A methionine on a surface helix of the target, a bacterial phosphodiesterase, offered a greasy foothold in a site otherwise rich in acidic side chains. A two-helix minibinder of 69 residues lay across that site. All structures and outcomes described here were computed, with each effect judged from a predicted interface and none measured.

Target sequence: MNPIDALARLFAEEGTRDYFGEPVSQAAHMLQAAALAARDGAPEPLVAAALLHDIGHFHGLHTGADLMRGTDNRHGDTGADWLARWFGAAVCEPVRLHVDAKRYLCAVEPGYHDRLSEASKYTLSVQGGPMGAGEAAAFAKAPYAADAVRLRRWDEAAKDPEADVPPFERYRPMLQRQLRHGGQ

Starting binder sequence: LTPKQKKRMALLEVNAATNAEFAKERAILKKRLAEEGTEENREALERLNYSRREYIAGFQASFKAILDE

Predicted starting complex, target first:
Amino acid sequence: MNPIDALARLFAEEGTRDYFGEPVSQAAHMLQAAALAARDGAPEPLVAAALLHDIGHFHGLHTGADLMRGTDNRHGDTGADWLARWFGAAVCEPVRLHVDAKRYLCAVEPGYHDRLSEASKYTLSVQGGPMGAGEAAAFAKAPYAADAVRLRRWDEAAKDPEADVPPFERYRPMLQRQLRHGGQ
Amino acid sequence: LTPKQKKRMALLEVNAATNAEFAKERAILKKRLAEEGTEENREALERLNYSRREYIAGFQASFKAILDE
């Protein structure tokens, strides 16, 4: 099965699940993030990263019970590692870094923490909390840190049950273009 | 699971079911409005959206309260 068909199937089958503590499904959340990235004129790899940023939840490594027990702090790595089989760093690294981008923004942007949803505040606490100054300085130097920060802003905004956004299939041509070996 | 974890899971299950019901009703009302652009249909959708916002606010407060326990 090609990776884009696998992703379409995951969105259709697992994407209807609740996005923990938020008023949208997993698929709705990711589709909104991609729509926000596209509206902001993000380059295609970053739109793909927004679309796919939470697929680490789809591979069944963590359940709602696991999140409630405080065990899910690796879904960015899990998702990025799966994507790296087929997509380049410009897609994968913003996905990998987007959890740490939340921790970074809490450290460097006044008021960012207070504006997080209650679910995002909870997951922040089990993901390591706000970064310390040295950690934030190191994060800011990572090659895709700026992209991860942009992705994180879309991620946090993508919780609107009233939003109407393009379906997954609208992104299939873009995803095909992002495959490392040309998708030929 | 601990009693606190069971309480959180029960709240999340109710939230998932409630949001699914809102989404179904929203789809019905949006279809009606697209087919017949009456003020009655517009107001029905606005009322649903308002009710959903009220529910979401209440859920956030309940979720925060359980997390702070």
């Amino acid at each position: 099965m090609n990776p884009i068909d696998a992703l379409a199937r995951l969105f259709a089958e697992e994407g209807t699940r609740d996005y923990f503590g938020e008023p949208v499904s997993q698929a709705a959340h990711m589709l909104q993030a991609a729509a926000l990235a596209a509206r902001d004129g993000a380059p295609e790899p970053l739109v793909a990263a927004a679309l796919l940023h939470d697929i680490g939840h789809f591979h069944g490594l963590h359940t709602g019970a696991d999140l409630m027990r405080g065990t899910d702090n690796r879904h960015g790595d899990t998702g990025a590692d799966w994507l790296a089989r087929w997509f380049g760093a410009a897609v994968c690294e913003p996905v990998r870094l987007h959890v740490d981008a939340k921790r970074y923004l809490c450290a460097v942007e006044p008021g960012y923490h207070d504006r997080l949803s209650e679910a995002s505040k909870y997951t922040l606490s089990v993901q390591g909390g706000p970064m310390g100054a040295g950690e934030a300085a190191a994060f800011a130097k990572a090659p895709y840190a700026a992209d991860a920060v942009r992705l994180r802003r879309w991620d946090e905004a993508a919780k609107d049950p009233e939003a109407d956004v393009p379906p997954f299939e609208r992104y299939r041509p873009m995803l095909q273009r992002q495959l490392r070996h040309g998708g030929q | 699971l601990t009693p606190k974890q069971k309480k959180r899971m029960a709240l999340l299950e109710v939230n998932a079911a409630t949001n699914a019901e809102f989404a179904k009703e929203r789809a019905i009302l949006k279809k009606r409005l697209a087919e017949e652009g009456t003020e009655e249909n517009r107001e029905a959708l606005e009322r649903l959206n308002y009710s959903r916002r009220e529910y979401i606010a209440g859920f956030q407060a309940s979720f925060k309260a359980i997390l702070d326990e």

At one end of the interface, largely hydrophobic binder residues met the target's M68, E118, A119 and Y122. The middle crossed the target's loop from D18 to S25, and at the other end basic side chains faced its E162 and D164. Each step was compared with the baseline, the best design up to that point.

The first step combined K30→R, at a lysine salt-bridged to the target's D164, with K64→A, at one resting against its E118. The variant ranked worse. It could not be placed reliably on the target, so whether the reshaped charge or the lost packing mattered more stayed open.

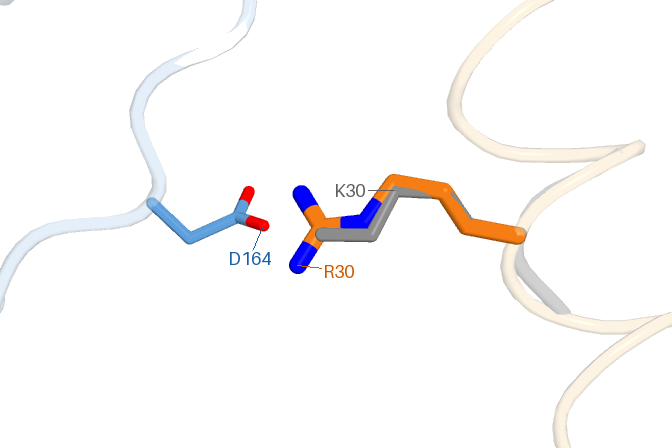
K30→R laid onto the earlier pose near target D164, with the old side chain gray, the new one orange and the target blue. These views use one predicted model apiece and draw its polar contacts as dashes; the text goes by what most predictions agree on, which may be fewer bonds.

F63→W enlarged a ring on the binder's second helix that sat against the target's M68, E118 and A119. This design was expected to be a weaker binder. No dependable pose emerged, perhaps because the space suited a single ring better than the wider indole.

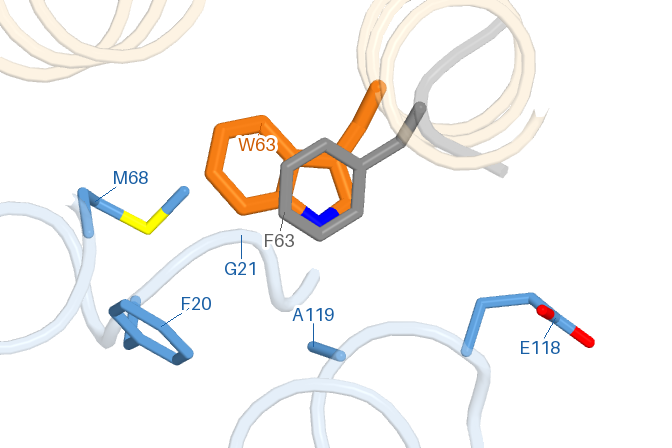
F63→W among target F20, G21, M68, E118 and A119.

The same phenylalanine was changed by F63→Y, together with N49→E at an asparagine touching the target's E162. The pair ranked worse, and its placement was uncertain. Burying a hydroxyl or bringing two acids together could each have been costly.

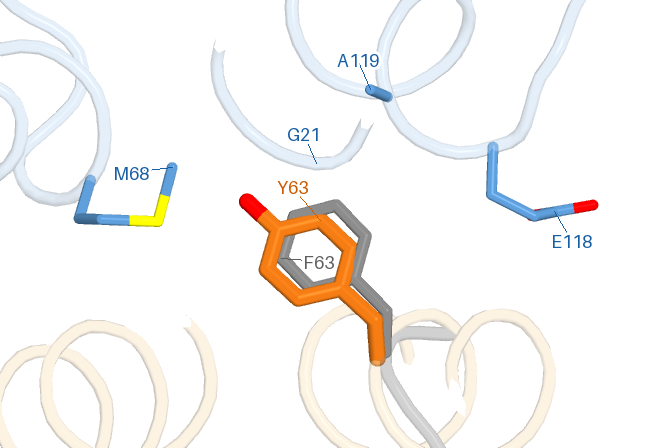
F63→Y laid onto the earlier pose, with target G21, M68, E118 and A119.

On the first helix, A16→H and N19→L replaced residues that lay against the target's D18 and P23, respectively. A weaker binder was predicted, with no clear docking position. Crowding of the loop or loss of the polar amide might have been responsible.

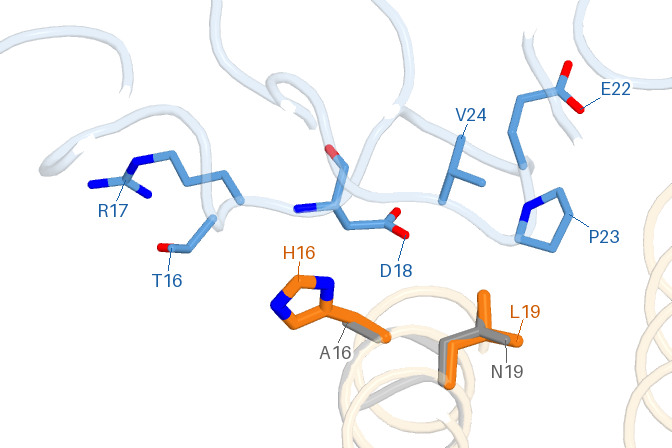
A16→H and N19→L laid onto the earlier pose, by the target loop containing D18 and P23.

A16→Y alone put a large ring in place of the methyl group beside the target's D18. The ranking hardly moved, and the baseline was kept. The tyrosine found no lasting partner and the binder shifted: its N19 gained hydrogen bonding to target D18, its L1 moved from target R69 to Y122, and its R8 left target M68. The gains and losses seemed to cancel.

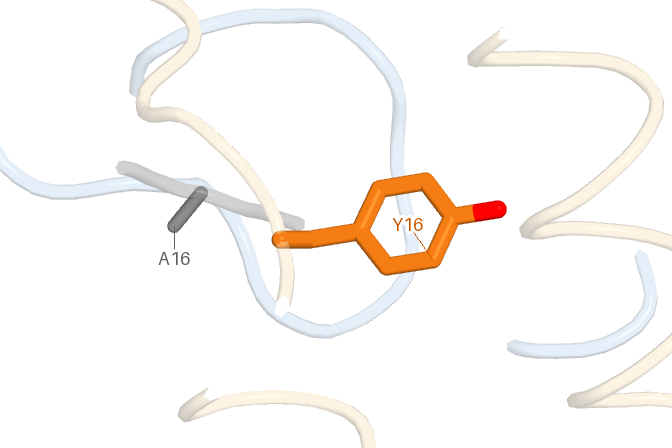
A16→Y with the old binder laid onto the new pose and no target residue near enough to draw.

R53→K kept the positive charge of an arginine that formed a salt bridge with the target's E162. It ranked worse and gave no trustworthy pose. Charge alone was apparently insufficient, since lysine lacks the reach and the broad hydrogen-bonding head of arginine.

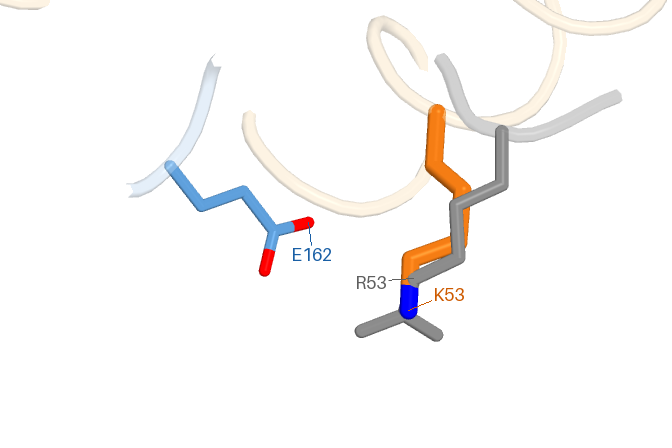
R53→K beside target E162.

The next step paired L1→W, at the terminal leucine touching the target's R69, with N19→M, over its P23. The result was expected to bind more weakly. Its position on the target was unresolved, leaving no contacts to explain the drop or to separate the substitutions.

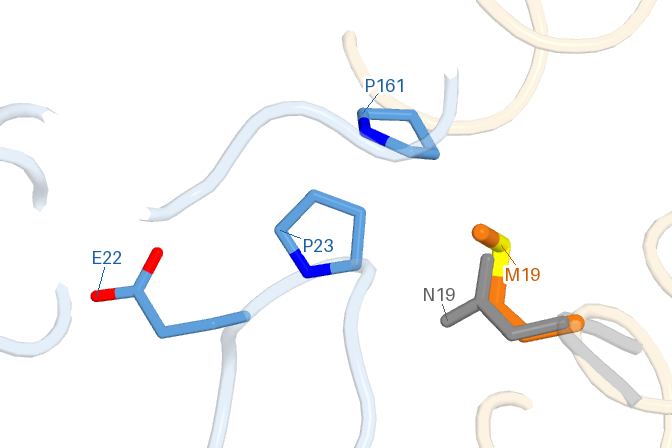
N19→M laid onto the earlier pose, near target E22, P23 and P161.

A23→R lengthened a first-helix alanine that had no consistent contact with the target. This variant ranked better and became the baseline. The arginine formed a salt bridge with the target's D18 and leaned on its S25, suggesting that a long cation could reach an acid that alanine could not. Farther off, binder R8 gained a hydrogen bond to target Y122 and binder M9 settled against target M68 and R69, while a few other contacts lapsed.

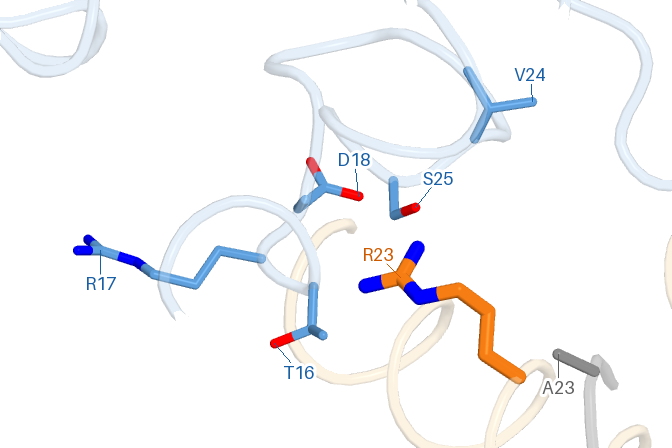
A23→R with target T16, R17, D18, V24 and S25.

R8→L and L67→A came together. The binder's R8 had hydrogen-bonded to the target's M68 backbone and to Y122, also lying against that ring, while its L67 had touched target E118 and Y122. The design was expected to be a stronger binder, and both substitutions were carried forward. L8 stayed against Y122, A67 made no regular contact, and binder L12 picked up target F20. A compact hydrophobe may have suited the tyrosine, though neither substitution was tested alone.

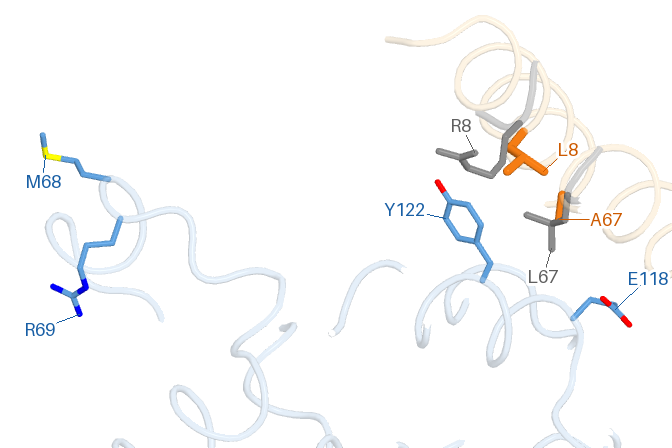
R8→L and L67→A around target M68, R69, E118 and Y122.

N49→L exchanged the amide resting on the target's E162 for a hydrocarbon of similar size. It ranked about level with the baseline and was not adopted. Leucine touched the same glutamate, and binder A16 regained a contact with target D18 lost in the previous step. The amide therefore appeared dispensable.

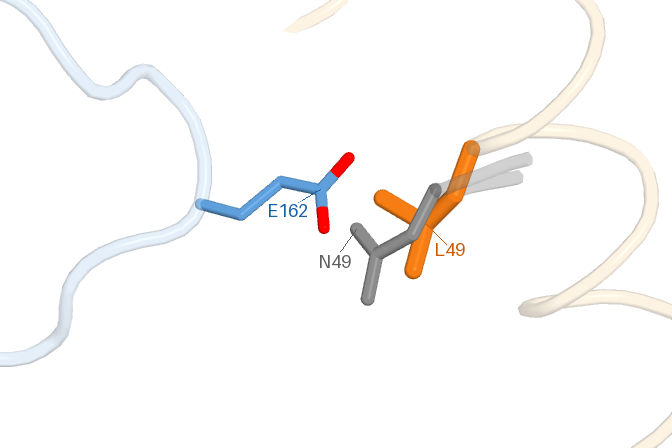
N49→L next to target E162.

R26→H shortened an arginine that hydrogen-bonded to the target's E162 backbone and paired with its D164. The variant ranked worse. Histidine held neither partner, probably because it was too short and is mostly uncharged at neutral pH. A hydrogen bond gained between binder Q60 and the target's E118 backbone did not make up the difference.

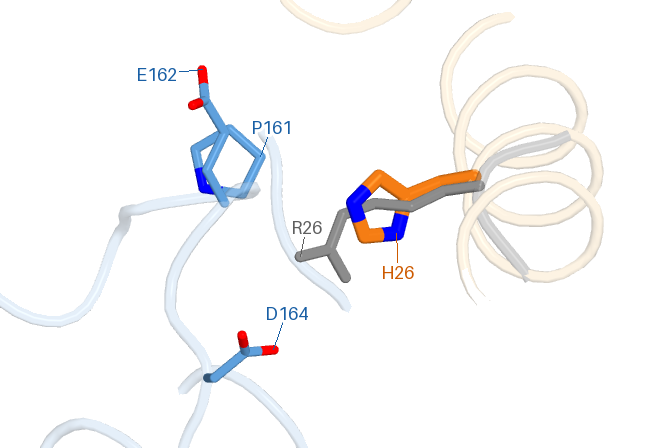
R26→H with target P161, E162 and D164.

N49→E returned at the position touching the target's E162, this time with A57→E, where the alanine had no stable partner. A far weaker binder was predicted. The binder's E49 placed its negative charge close to that of E162, while E57 stayed out of contact. Repulsion was the likeliest cause, although the second acid could also have contributed near so negative a surface.

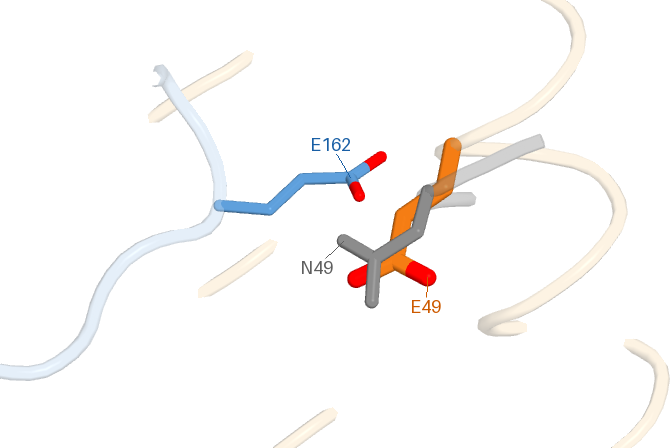
N49→E beside target E162.

F63→K put a flexible cation in place of the ring, which in this baseline lay against the target's E118, A119 and Y122. It ranked far worse, and no convincing complex was modelled. Despite the nearby glutamate, this spot seemed to call for a nonpolar ring of phenylalanine's size, in keeping with the tryptophan and tyrosine variants.

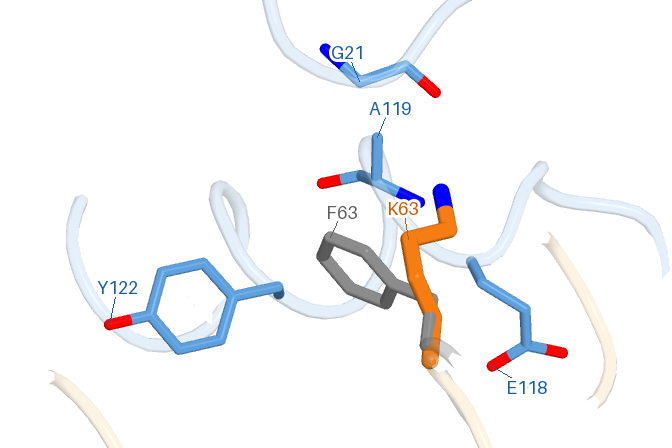
F63→K laid onto the earlier pose, among target G21, E118, A119 and Y122.

R53→K was tried again on the current baseline, where the arginine still paired with the target's E162. Once more the design was expected to be a weaker binder. This time a pose could be examined, and the lysine had no persistent contact. Losing the salt bridge apparently outweighed what binder A16 and Q60 gained with target D18 and E118.

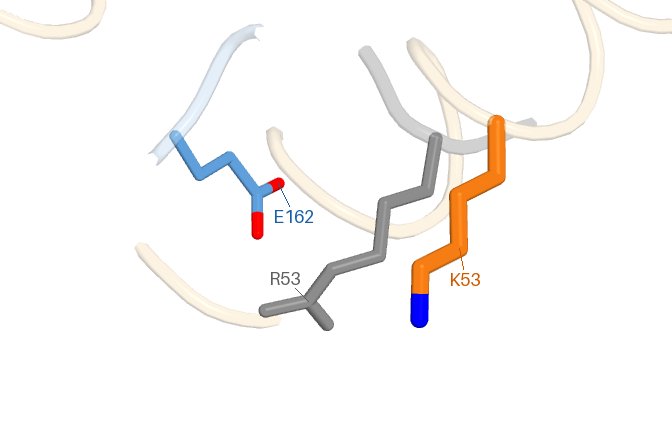
R53→K in the updated binder, near target E162.

L12→D introduced an acid where leucine had rested on the target's F20. Predicted binding was essentially unchanged, so leucine stayed. The aspartate still touched F20 and added a hydrogen bond to the target's G21 backbone, while binder Q5, M9 and N15 gained contacts with target M68, A65 and E22, respectively. These may have offset the cost of putting a charge against an aromatic ring.

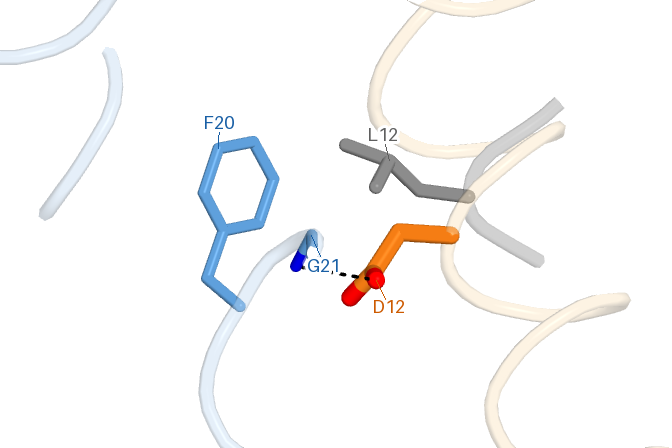
L12→D with target F20 and G21.

E25→I and A27→P altered two positions in the binder's first helix, neither of which regularly met the target. The combination ranked worse. Neither new residue engaged the target, so the contacts did not explain the result. Proline lacks a backbone amide hydrogen and may have strained the helix carrying R26 and K30, but its effect was not isolated.

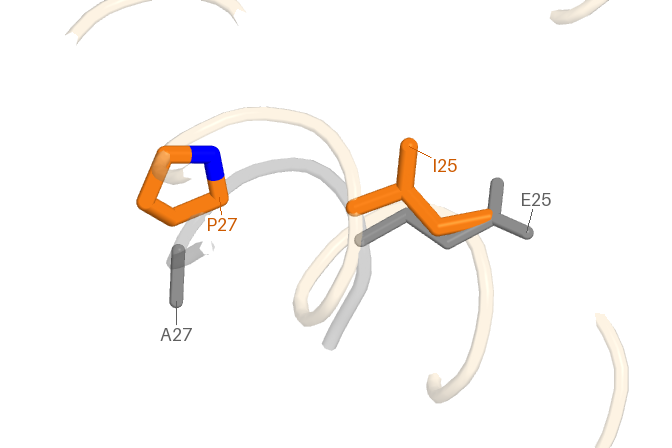
E25→I and A27→P, with no target residue close enough to show.

R52→H replaced a second-helix arginine that hydrogen-bonded to the target's P23 backbone and lay against its P161. The variant was expected to be a stronger binder and was kept. Histidine retained the P161 contact, while binder R23 took over the bond to the P23 backbone. Binder A16 and N19 came to rest on target D18 and P23, though N19 lost a hydrogen bond to D18. The smaller side chain plausibly let the first helix fit more closely against the loop.

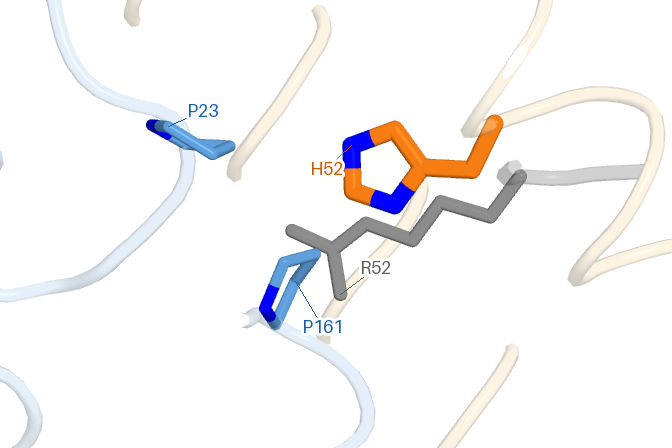
R52→H with target P23 and P161.

The best design overall thus carried A23→R, R8→L, L67→A and R52→H. It ranked far better than the starting binder, and its interface was predicted with confidence.

Final binder sequence: LTPKQKKLMALLEVNAATNAEFRKERAILKKRLAEEGTEENREALERLNYSHREYIAGFQASFKAIADE

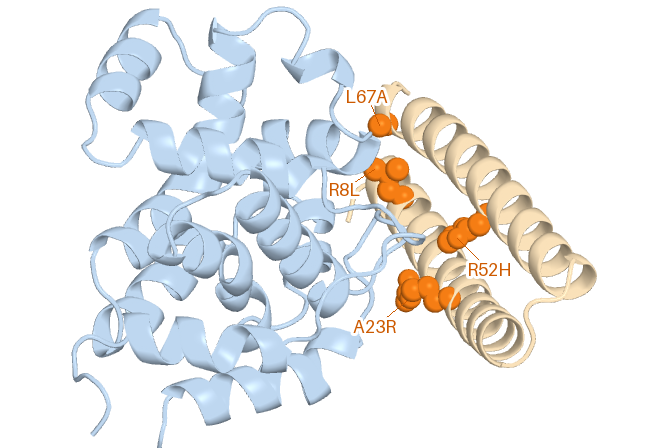
The whole final complex, with the target pale blue, the binder pale orange and the side chains that differ from the start as orange spheres.

Taken together, the predictions favored long cations facing the target's acidic loops: binder R23 at target D18, R53 at E162, and R26 along the stretch from P161 to D164. Binder K30 also paired with D164, though it was never varied alone. Arginine was not preferred everywhere, since histidine ranked better at binder position 52, against the target's P161.

Around the target's F20, M68 and Y122, the favored design used phenylalanine at binder position 63, supported by L8, M9 and L12, and needed no large side chain at 67. There was some latitude, with aspartate tolerated at binder position 12, tyrosine at 16 and leucine at 49. The predictions argued against enlarging or charging F63 and against shortening R26 or R53. On the less certain evidence of paired substitutions, they also discouraged a hydrophobic replacement for binder N19, a proline within the first helix, and an acid at position 49 beside the target's E162.